The target was an HTH merR-type domain-containing protein.

Target sequence: MSQNVPKKQACFPIRVVMEMTNLTARQIRYYEEQGLIKPKRNEGNQRMFSLEDVERFHLIRSYIEKGVNIAGIKAILATSESEETKRD

Starting minibinder sequence: SFAEAIEALIGRAREFPGSAAMRQYRRYLQRVLRHATTPRERREMREPARRLERLIDDWERAQ

All structures and binding effects below came from computation rather than measurement.

## Variant 1: F16E

F16E ranked lower than the starting design. Binder Phe16, in a loop, had packed against target Lys7. Although glutamate could in principle pair with lysine, the variant could not be placed on the target with confidence.

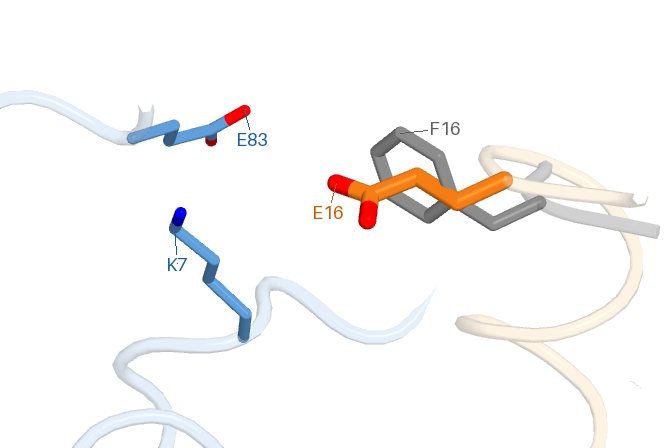
F16E is shown with the old side chain in gray, the new one in orange, and target Lys7 and Glu83 in blue. Only one of the repeated predictions is pictured each time, with dashes for its possible hydrogen bonds; some don't hold up in repeat predictions, and the text doesn't count them.

## Variant 2: H35K

Predicted binding was weaker with H35K. In binder helix 2, His35 had hydrogen-bonded to the backbone of target Arg15 and lain against Arg15, Val16 and Glu19. Lysine gave no reliable complex, perhaps because a flexible chain could not reproduce the fit of a compact polar ring.

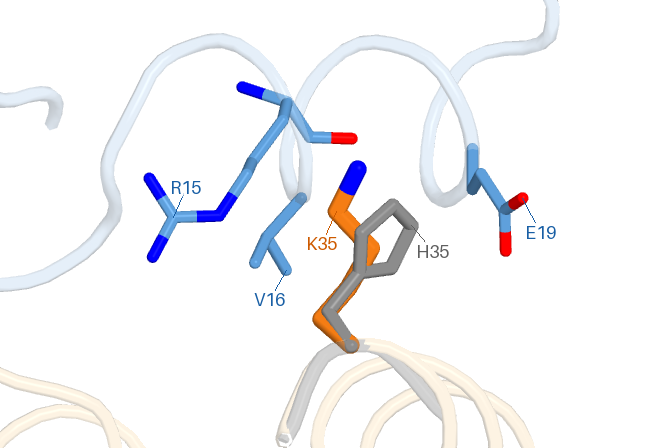
H35K is overlaid on the earlier design's pose, with target Arg15, Val16 and Glu19.

## Variant 3: A5E

A5E was computed to be unfavorable. Ala5, in binder helix 1, had sat against target Cys11 and Phe12, and its replacement left the binding mode uncertain. A larger, charged side chain was probably a poor match for these nonpolar neighbors.

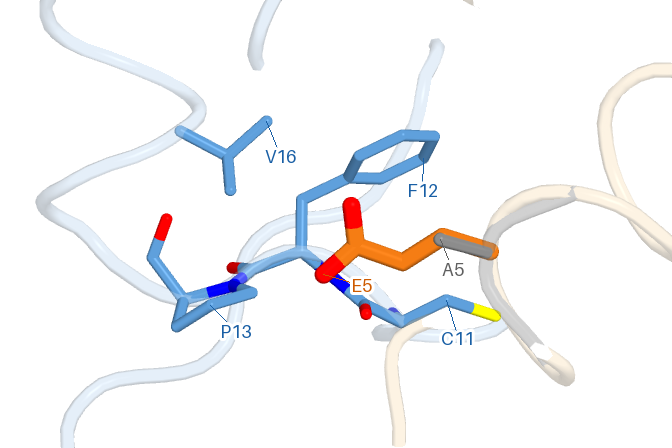
A5E is superimposed on the earlier design's pose beside target Cys11, Phe12, Pro13 and Val16.

## Variant 4: R14W

The predicted effect of R14W was negative. Arg14, in binder helix 1, had made no consistent contact with the target, yet the tryptophan variant lacked a dependable placement. The contacts did not explain this result.

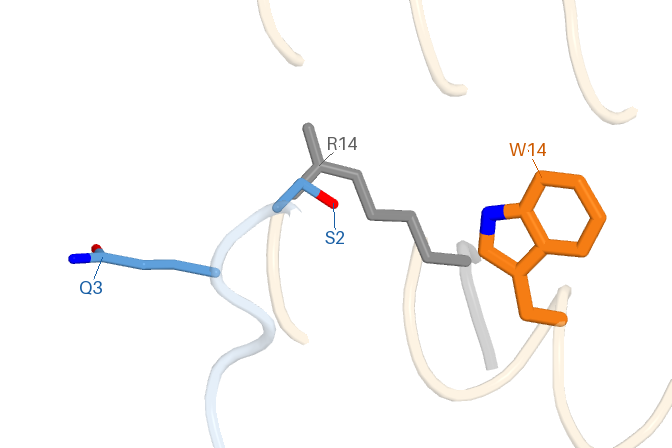
R14W is shown with target Ser2 and Gln3.

## Variant 5: S1A

S1A ranked below the starting design. Ser1, at the binder's N terminus, had only grazed target Cys11, and with alanine the complex was poorly defined. So slight a contact offered little explanation.

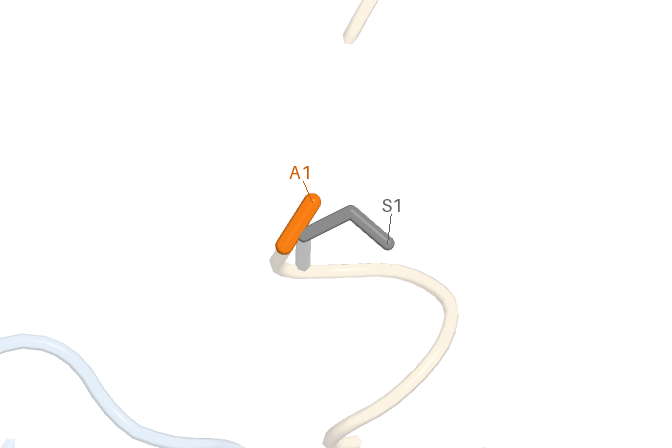
S1A is overlaid on the earlier design's pose, with no target residue near enough to draw.

## Variant 6: Y28Q

Y28Q weakened predicted binding. From binder helix 2, Tyr28 had packed against target Met20, Leu51 and Val54 and hydrogen-bonded to His58. Glutamine can form hydrogen bonds but has no broad ring to cover a hydrophobic patch, which may be why no convincing complex emerged. However, every mutation so far had left the pose uncertain, so the starting interface may simply have been fragile.

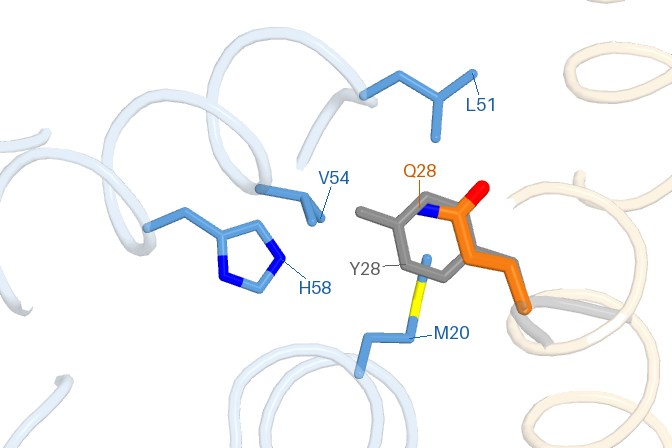
Y28Q is laid onto the earlier design's pose among target Met20, Leu51, Val54 and His58.

## Variant 7: A5G

A5G ranked far higher than the starting design and became the best design so far. Whereas binder Ala5 had packed against target Cys11 and Phe12, Gly5 only brushed them. Further along helix 1, binder Ala8 gained contact with target Leu51, and binder Arg12 came near the similarly charged target Lys7. Glycine usually costs helix stability, but removing the methyl group may have let this helix settle better against the target. Limited room would also fit the result of A5E.

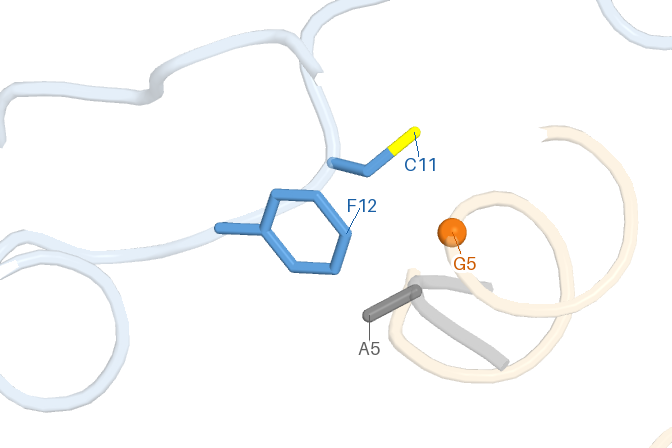
A5G is shown beside target Cys11 and Phe12.

## Variant 8: H35F

Added to the A5G design, H35F was computed to be strongly unfavorable. Phenylalanine preserved the packing of binder His35 against target Arg15, Val16 and Glu19 but lost its hydrogen bonds to Arg15 and Glu19. This suggested that a ring alone was insufficient and that the histidine nitrogens mattered.

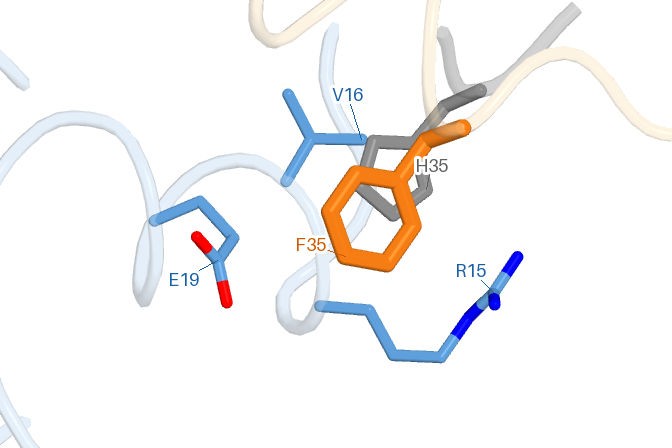
H35F is shown with target Arg15, Val16 and Glu19.

## Variant 9: R12V

Predicted binding was much weaker when R12V was added to the A5G design. Despite lying near target Lys7, Arg12 in binder helix 1 had formed a salt bridge with target Glu55 and packed against Leu51. The variant had no well-defined pose, plausibly because valine lacks both the charge and the reach of arginine and is less suited to a helix.

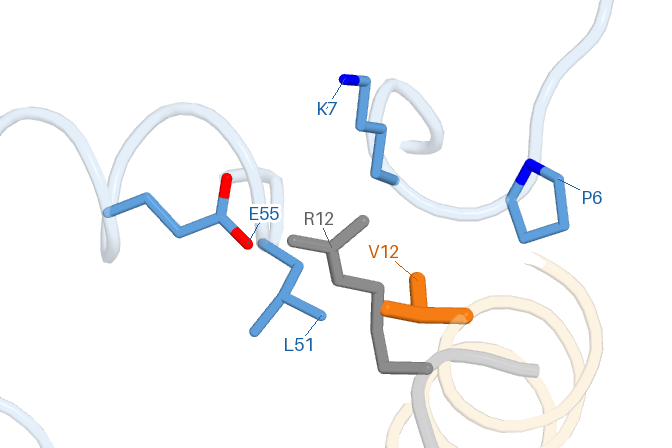
R12V is shown with target Pro6, Lys7, Leu51 and Glu55.

## Variant 10: F16L

F16L had a positive predicted effect, making A5G/F16L the best design so far. In the A5G design, binder Phe16 no longer touched the target consistently, and neither did the leucine that replaced it. The contacts therefore left the gain at this loop position unexplained.

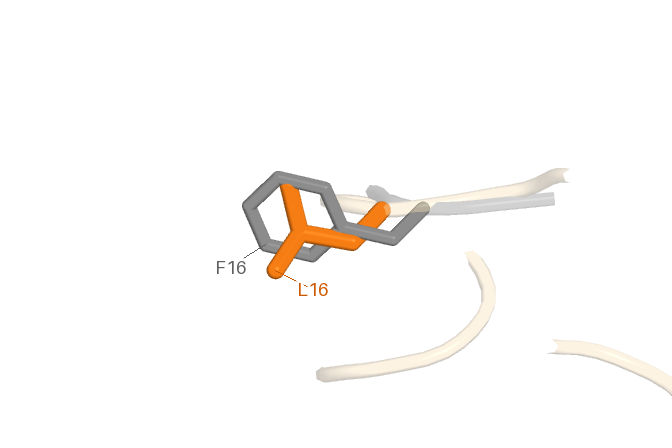
F16L is shown with no target residue close enough to draw.

## Variant 11: R12V

R12V, now made in A5G/F16L, again ranked far lower. Binder Arg12 had retained its salt bridge to target Glu55 and its packing against Leu51, and valine once more left the placement unresolved. These interactions apparently outweighed any repulsion from target Lys7.

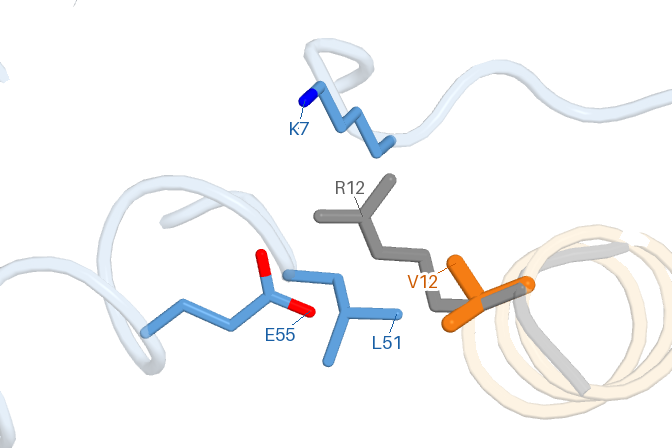
R12V is overlaid on the earlier design's pose, with target Lys7, Leu51 and Glu55.

## Variant 12: A8V

A8V ranked lower than the best design so far. In binder helix 1, Ala8 had rested against target Val5, whereas valine contacted target Leu51 instead. The larger side chain thus exchanged one hydrophobic partner for another, and its branching may have crowded the interface or strained the helix.

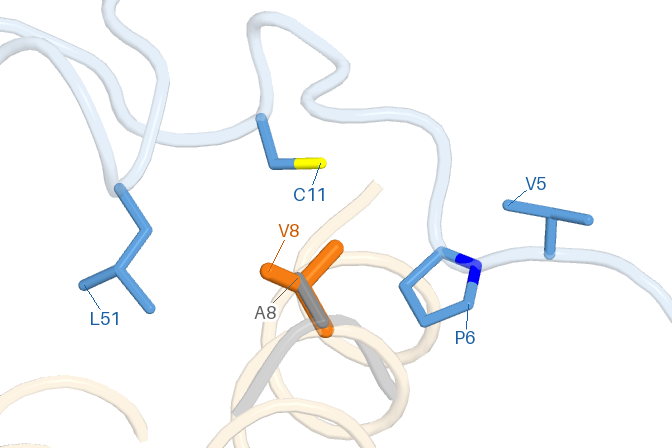
A8V is shown among target Val5, Pro6, Cys11 and Leu51.

## Variant 13: V32F

The predicted effect of V32F was strongly negative. Val32, in binder helix 2, had packed against target Phe12, and phenylalanine yielded no trustworthy arrangement of the two chains. Both side chains are hydrophobic, so excess bulk was the likelier cause.

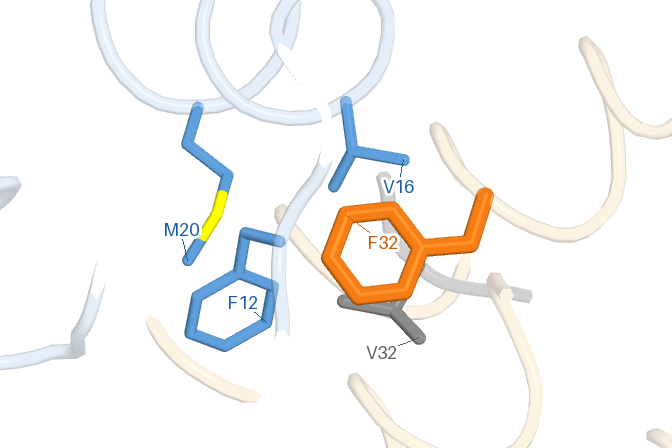
V32F is shown with target Phe12, Val16 and Met20.

## Variant 14: E4F

E4F made predicted binding much weaker. Glu4, in binder helix 1, had lain against target Val5, presumably through the nonpolar part of its side chain. Phenylalanine lost this contact and only skimmed target Cys11, so the added hydrophobic surface seemed to find no useful partner.

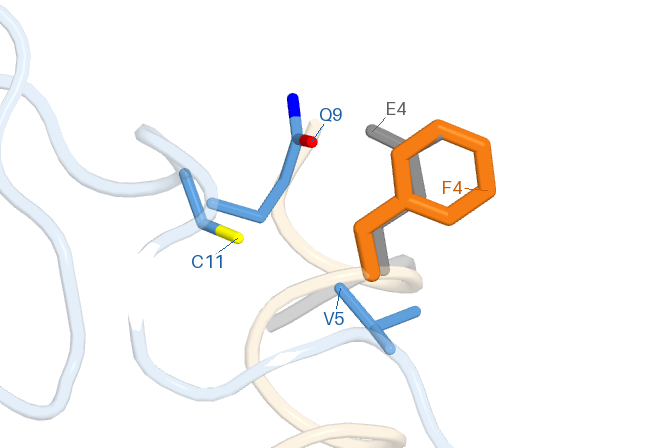
E4F is shown with target Val5, Gln9 and Cys11.

## Variant 15: H35R

H35R was computed to be highly unfavorable. Binder His35 had contacted target Arg15, Val16 and Glu19, with a hydrogen bond to Glu19, whereas the arginine variant could not be positioned reliably. As with lysine, a long, positively charged side chain may have fitted poorly beside target Arg15.

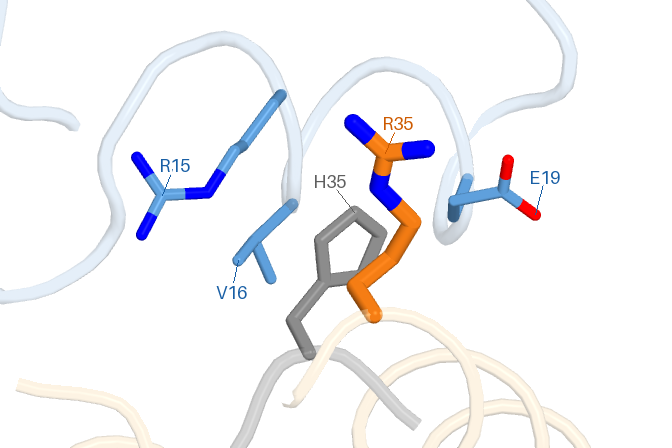
H35R is shown beside target Arg15, Val16 and Glu19.

## Variant 16: R31I

R31I ranked higher than A5G/F16L and was retained. In binder helix 2, Arg31 had hydrogen-bonded to the backbone of target Glu19 and packed against Glu19 and Met20. Isoleucine kept the packing without the hydrogen bond, while binder His35 stopped packing against target Glu19 but still hydrogen-bonded to it. No new contact accounted for the gain, although a shorter, nonpolar side chain may have been less costly to immobilize and bury beside target Met20.

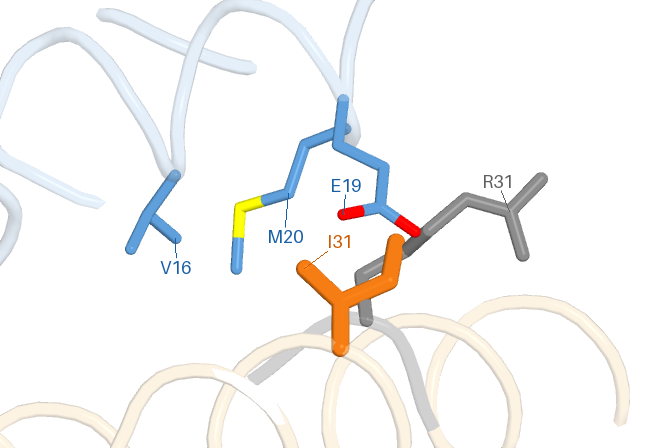
R31I is shown with target Val16, Glu19 and Met20.

## Final design and target preferences

The best design overall was A5G/F16L/R31I, which ranked far higher than the start and had a confidently predicted interface.

Final sequence: SFAEGIEALIGRARELPGSAAMRQYRRYLQIVLRHATTPRERREMREPARRLERLIDDWERAQ

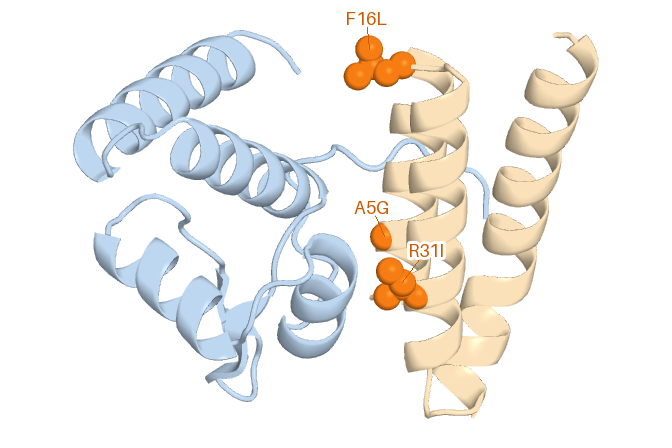
The final complex is shown with the target in pale blue, the binder in pale orange, and side chains that differ from the start as orange spheres.

The predictions favored a binder whose first two helices covered the target's hydrophobic residues and paired with the polar ones nearby. On helix 1, they favored the long, positive Arg12, which met target Leu51 and Glu55. On helix 2, they favored aromatic Tyr28 against target Met20, Leu51, Val54 and His58, compact Val32 against target Phe12, and nonpolar Ile31 against target Glu19 and Met20. Binder His35, whose polar ring suited target Arg15 and Glu19, outranked lysine, phenylalanine and arginine. Binder Phe2 and Leu9 added packing, and binder Arg34 formed a salt bridge with target Glu19, but these positions were not varied.

Elsewhere on the binder, the predictions favored very small residues at Gly5 and Ala8, retention of Glu4 beside target Val5, and leucine at loop position 16. They disfavored added bulk at binder positions 4, 5, 8 and 32, a short, uncharged valine at position 12, and loss of the hydrogen-bonding rings at positions 28 and 35.